Engineer: How does a small binder cover a largely greasy, helical surface that also carries acidic and polar side chains? That is the problem posed by this site on a bacterial ArsR-family regulatory protein from Pseudomonadota.

The target sequence is: MKLANIIDFQKALGDETRIRILMVIYQHQLCLCHLAHIFKLANSTLSKHLDILRRNGFIHKRKQGRFHYFYFNSAYQQQLNWLFDILADDEIIQSDQKLVKQLIAQELEHLPEIHAKENIL

The starting minibinder, of 69 residues, is: SPSPLMQVLFRYGLIAMGIPNKKEREKVVKEGEEAIRKTAKEKGESPAAEEKALRQLRRAAREIARQFQ

This is the structural model for those sequences.
């Protein structure tokens, strides 16, 4: 990893809210509206965080129907495993995951075939 | 928000990730251990929380070192 890349990683991951967003997207594919609900952020603020993560290659965006979903770039899995291991024990991260699971359970109740086929929770 | 000890872990883990040289990387990890101890004292963290953070940093350092092999 070159020095310029590590400086970019530090800037992208040196924000509490951005780390929480990354951790949620690491385990689940979610749209902007779901993320806005989970983090209680204005769409413009959330979009800035997502753009930083996307520009640095941590996440990608894809279209499914009329919705755009954000998902983790698995190319960074090995490099970030140490970070995800540390975050798994954090109380705020665990609270975020609980809220995400509740939201996904509601979505599965309404559209189970779509979520099951694409492994979108 | 991440705890003060968690913030130290993030900072030093991210720095170590960018250092291919083993000796230089090990110096950064030792600096991180010192920062954990100082932060735990300053913030009144329990001995258990300090020990957990030290174990987490050492585990992270081993995982990071594997990426350079």
């Amino acid at each position: 990893m070159k020095l310029a890349n590590i400086i970019d990683f530090q800037k992208a991951l040196g924000d509490e809210t951005r780390i929480r967003i990354l951790m949620v997207i690491y385990q689940h594919q979610l749209c902007l509206c779901h993320l806005a609900h989970i983090f209680k952020l204005a769409n413009s603020t959330l979009s800035k965080h997502l753009d930083i993560l996307r520009r640095n290659g941590f996440i990608h965006k894809r279209k499914q129907g009329r919705f755009h979903y954000f998902y983790f770039n698995s190319a960074y899995q090995q490099q970030l495993n140490w970070l995800f291991d540390i975050l798994a024990d954090d109380e705020i991260i665990q609270s975020d995951q609980k809220l995400v699971k509740q939201l996904i359970a509601q979505e599965l109740e309404h559209l189970p075939e779509i979520h099951a086929k694409e492994n979108i929770l | 928000s991440p705890s003060p000890l968690m913030q130290v872990l993030f900072r030093y883990g991210l720095i170590a990730m960018g250092i291919p040289n083993k000796k230089e990387r090990e110096k950064v990890v030792k600096e991180g251990e010192e920062a954990i101890r100082k932060t735990a004292k300053e913030k009144g963290e329990s001995p258990a929380a300090e020990e957990k953070a030290l174990r987490q940093l050492r585990r992270a350092a081993r995982e990071i070192a594997r990426q350079f092999q």

Analyst: It has to match nonpolar shapes while accommodating those polar groups. All structures and effects of sequence changes here come from computational prediction, not measurement.

Engineer: Binder I64, in helix 3, rests against target W82. What does I64N do?

Analyst: It is predicted to destabilize the complex, and no reliable pose emerges. A polar amide is probably a poor partner for the tryptophan ring.

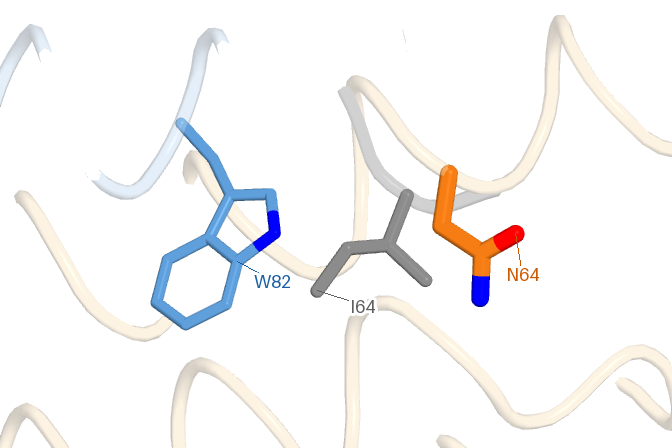
I64N is overlaid on the earlier pose beside target W82, with the old side chain gray, the new one orange and the target blue. Each close-up shows one of several predicted models, with close polar atoms joined by dashes; only those that persist from model to model count as bonds in the text.

Engineer: Binder A60 also touches target W82. How about A60R?

Analyst: That variant is a poorer predicted binder, with no dependable placement. A long, charged side chain may not fit where a methyl group sat.

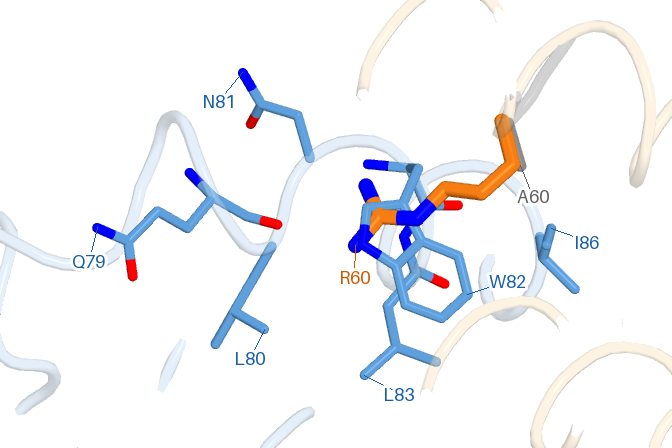
A60R is overlaid on the earlier pose near target W82, L83 and I86.

Engineer: Suppose M6D, E63W and Q67D come together. Binder M6 touches target I86, E63 meets target W82, and Q67 hydrogen-bonds to the backbone of target Q78.

Analyst: Together they are predicted to destabilize the complex. The pose is uncertain and no single change can be blamed, though a carboxylate beside target I86 could be costly.

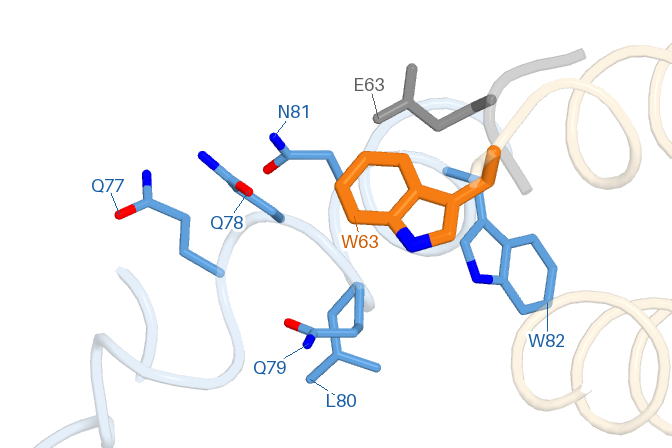
E63W is shown with target residues Q77 through W82.

Engineer: Back at binder I64, against target W82, what about I64L?

Analyst: This is a poorer predicted binder than the start, and its position is unresolved. Since both leucine and asparagine lose, isoleucine's shape probably matters along with its greasiness.

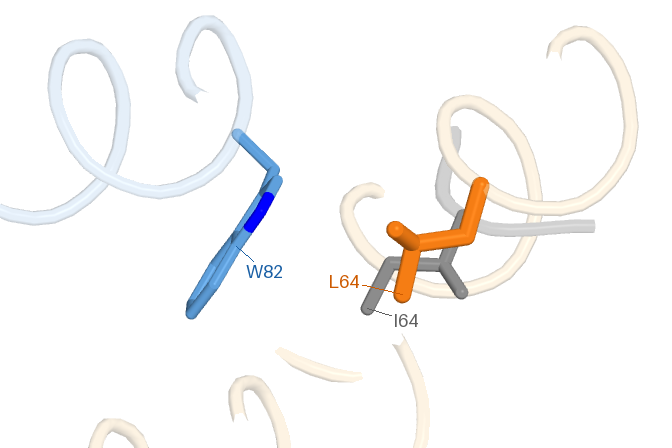
I64L is shown beside target W82.

Engineer: Binder L9 grazes target W82 and I86, F10 touches target L83, and R59 forms a salt bridge with target D85. What happens with L9A, F10N and R59Q?

Analyst: The combination is predicted to destabilize the complex, leaving no trustworthy pose. It removes both nonpolar surface and a charge pair, and their effects cannot be separated.

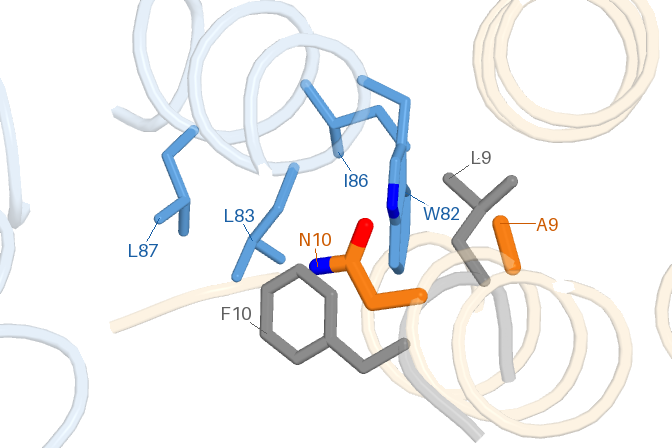
F10N and L9A are overlaid on the earlier pose near target W82, L83, I86 and L87.

Engineer: And A60W, replacing the binder alanine that touches target W82?

Analyst: A poorer predicted binder results, without a settled pose. Arginine and tryptophan differ in chemistry but share bulk, which suggests limited room.

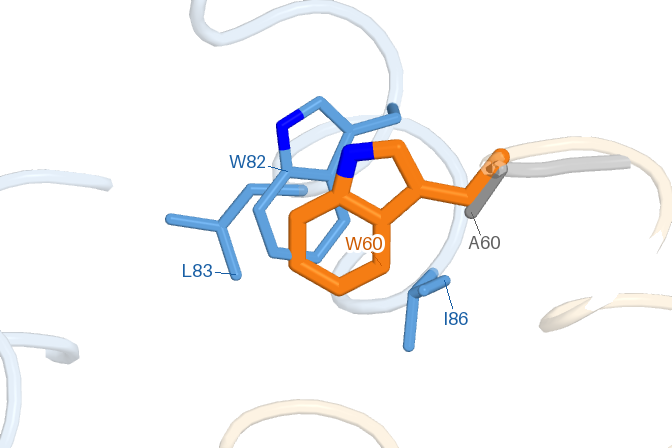
A60W is overlaid on the earlier pose near target W82, L83 and I86.

Engineer: Binder G13, in helix 1, only brushes target W82. What does G13K do?

Analyst: It is predicted to destabilize the complex. No convincing arrangement emerges, but lysine may crowd the space that glycine leaves for the ring.

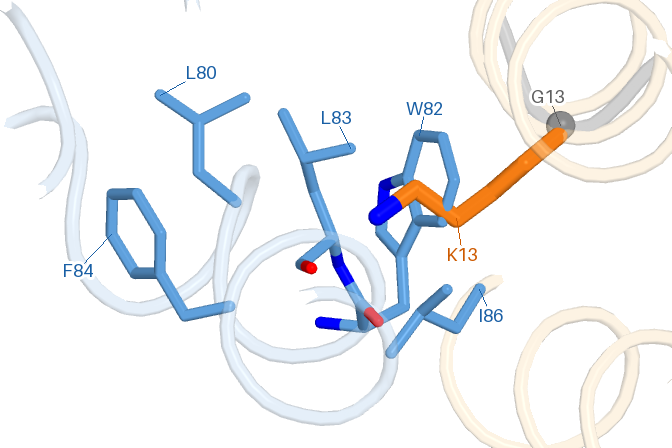
G13K is overlaid on the earlier pose near target L80, W82 and L83.

Engineer: Binder E63 lies against target W82. How does E63R fare?

Analyst: It is predicted to stabilize the complex, and this becomes the best design so far. R63 keeps the W82 contact and adds packing and a salt bridge with target D85. Removing a negative charge near that aspartate plausibly helps.

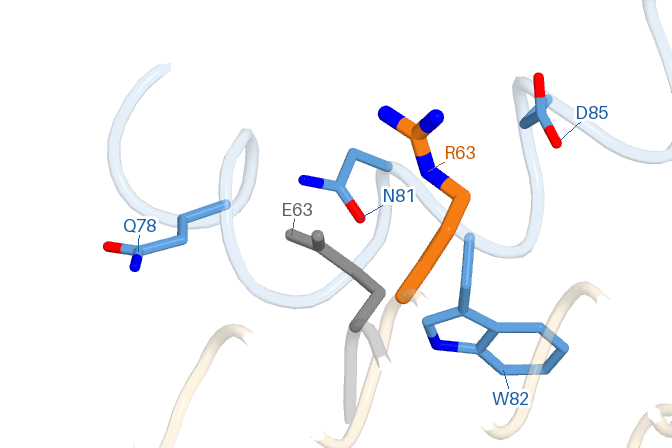
E63R is shown with target Q78, N81, W82 and D85.

Engineer: With R63 carried forward, what about G13V, at the binder glycine that skims target W82?

Analyst: That gives a poorer predicted binder. Valine contacts W82, but the pose shifts. Despite new contacts, including a salt bridge from binder K52 to target D90, binder M17 leaves target M1 and F9, and R63 loses its salt bridge. The added bulk seems to displace the binder.

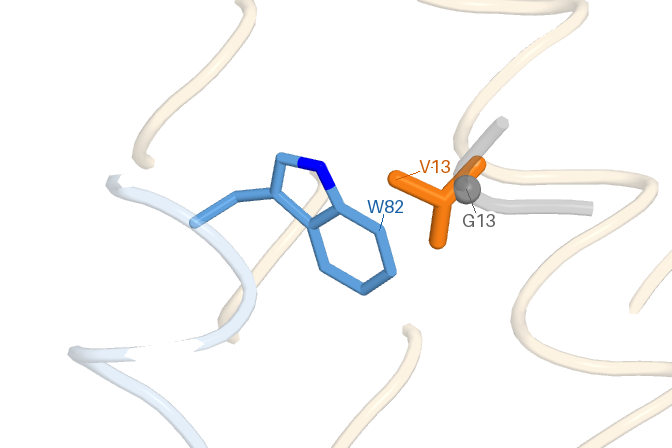
G13V is shown beside target W82.

Engineer: Binder R63 touches target W82 and pairs with target D85. What does R63H do?

Analyst: Predicted binding is about unchanged, so R63 stays. Histidine touches both residues without the salt bridge, suggesting that this bridge matters less than packing or being rid of glutamate.

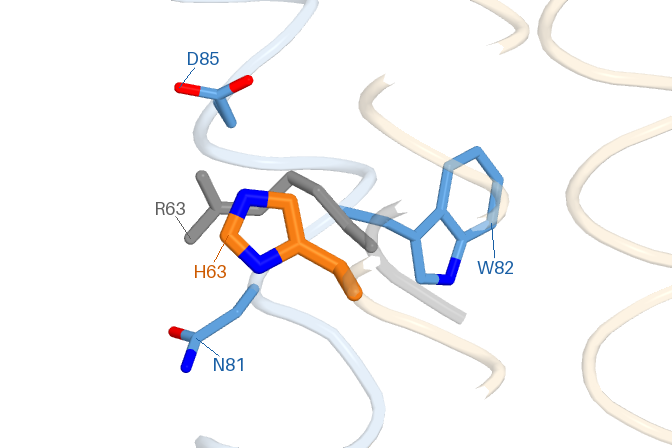
R63H is shown with target N81, W82 and D85.

Engineer: Binder M17, in helix 1, reaches target M1, F9, Q79, L80 and W82. What about M17V?

Analyst: It is a far better predicted binder and becomes the best design so far. Valine keeps only target Q79 and W82. Elsewhere, binder P2 meets target G14, the backbone of binder Q7 hydrogen-bonds to target Q10, and binder F10 reaches target L13. Binder L14, Q56 and Q67 lose contacts with target Q10, I86 and Q79, respectively. A shorter side chain may let helix 1 settle better along its length.

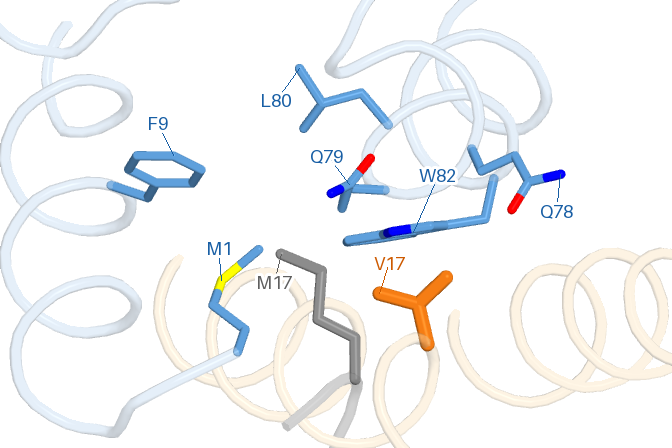
M17V is shown with target M1, F9, Q79, L80 and W82.

Engineer: In that design, binder R59 lies against target D85 and I86, hydrogen-bonds to the D85 backbone, and forms salt bridges with target D85 and D89. How does R59Y compare?

Analyst: It is predicted to destabilize the complex. Tyrosine touches target W82 and hydrogen-bonds to D85, but both salt bridges go, as does the bond from binder Q7 to target Q10. This acidic patch likely favors a positive charge, and new packing elsewhere does not compensate.

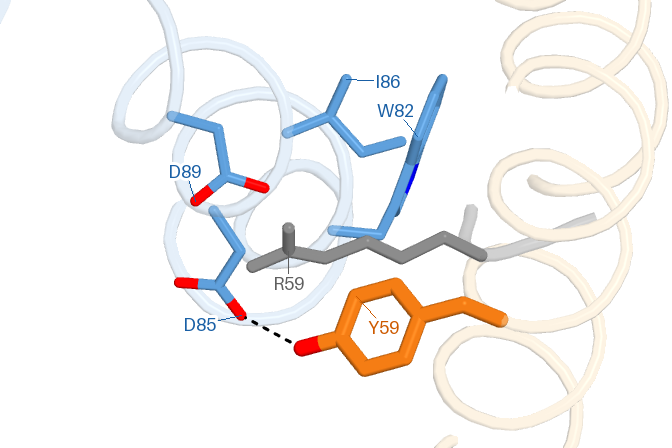
R59Y is shown with target W82, D85, I86 and D89.

Engineer: What of A60V, at the binder alanine beside target W82?

Analyst: The variant is a poorer predicted binder. Valine reaches target I86 as well as W82, but binder F10 loses target L13, and binder R59 stops packing against target D85. Even modest extra bulk here appears to disturb the fit.

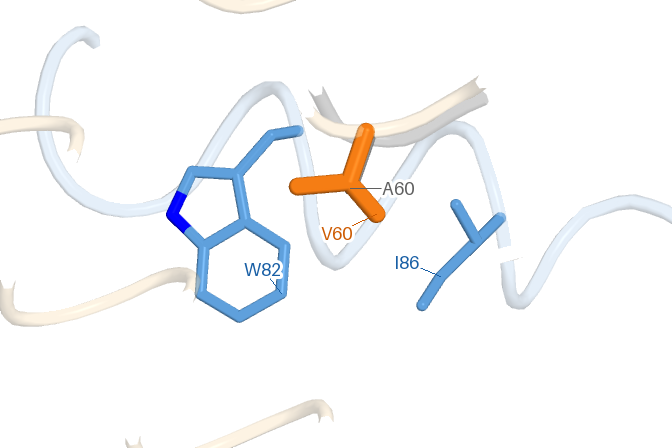
A60V is shown with target W82 and I86.

Engineer: And G13S, where the binder glycine hardly meets target W82?

Analyst: Serine is predicted to destabilize the complex. It touches W82 and contacts appear elsewhere, so the contacts do not explain the result. With lysine and valine also losing, this spot may simply favor having no side chain.

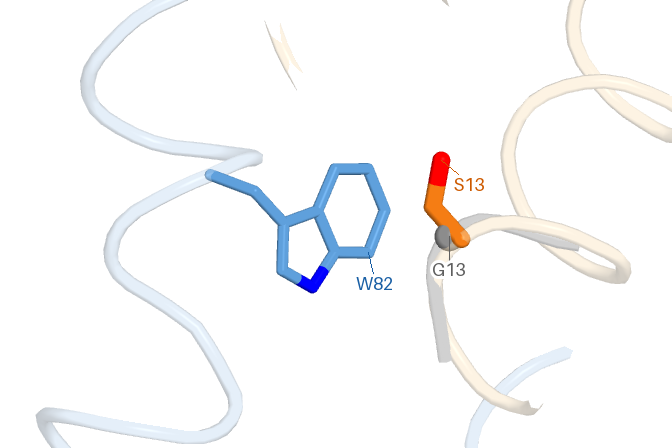
G13S is shown beside target W82.

Engineer: Binder R11, in helix 1, leans on target Q10. What does R11A do?

Analyst: It makes a poorer predicted binder. Alanine scarcely reaches target I6 and Q10, so it is probably too short to cover that surface.

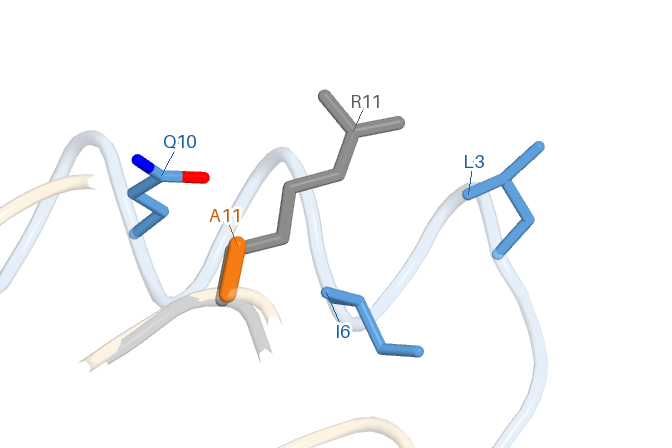
R11A is shown with target L3, I6 and Q10.

Engineer: Binder P2, in the N-terminal loop, touches target G14, D15, E16 and I19. How about P2V?

Analyst: This change is predicted to stabilize the complex and joins the best design so far. Valine keeps target G14 and D15 and makes a backbone-to-backbone hydrogen bond with G14, while binder L14 regains target Q10. Unlike proline, valine has a backbone NH and more freedom to turn, either of which could allow that bond.

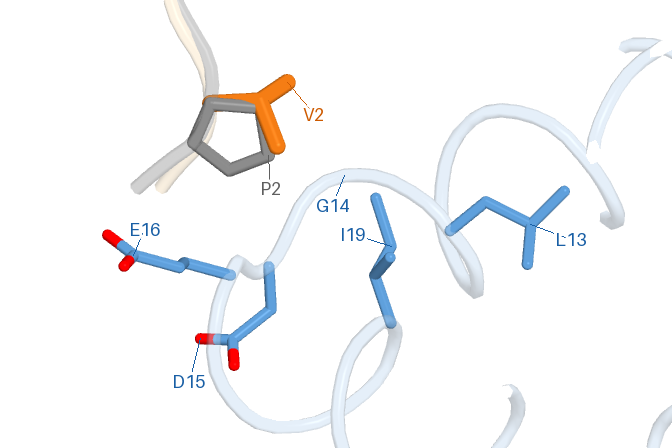
P2V is shown with target G14, D15, E16 and I19.

Engineer: What about F10L, R11L and G18E together in helix 1? Binder F10 touches target L13, I19 and L83, R11 touches target Q10, and G18 has no consistent partner.

Analyst: The result is a better predicted binder, and all three are kept. Binder L10 retains target L13 and L83, L11 covers target Q10, and E18 meets target M1, though binder L14 loses target I6. The leucines may preserve the useful packing while glutamate extends it, but no change can be credited alone.

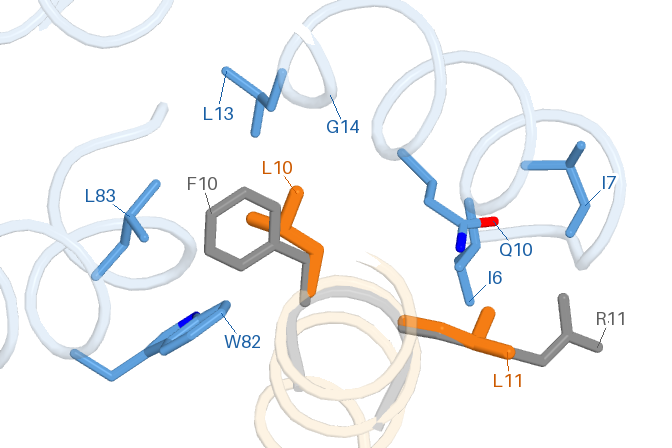
F10L and R11L are shown with target Q10, L13, W82 and L83.

Engineer: Which design is best overall?

Analyst: The one carrying P2V, F10L, R11L, M17V, G18E and E63R. It is a far better predicted binder than the start, with a confidently modelled interface.

Its sequence is: SVSPLMQVLLLYGLIAVEIPNKKEREKVVKEGEEAIRKTAKEKGESPAAEEKALRQLRRAARRIARQFQ

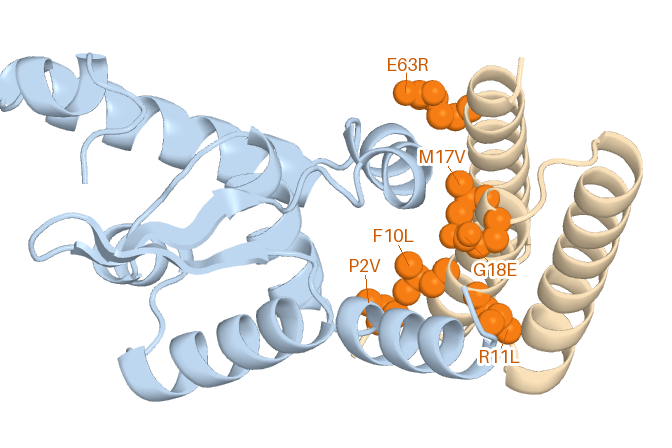
The final complex shows the target in pale blue and the binder in pale orange, with side chains that differ from the start as orange spheres.

Engineer: So what does this target want from a binder?

Analyst: The predictions favor a snug nonpolar seat for target W82, formed by binder L14, V17, A60 and I64, with G13 leaving room. Beside target D85 and D89 they favor arginine at binder position 59, while position 63 does better with arginine or histidine than with glutamate.

Along binder helix 1, they favor a nonpolar residue at 10 against target L13 and L83, and a side chain at 11 long enough to reach target Q10. At binder position 2, they favor valine, whose backbone can bond to target G14.

They argue against enlarging binder G13 or A60, replacing I64 with leucine or asparagine, or keeping the long methionine at 17. Around the target's tryptophan, fit appears to count for more than extra contacts.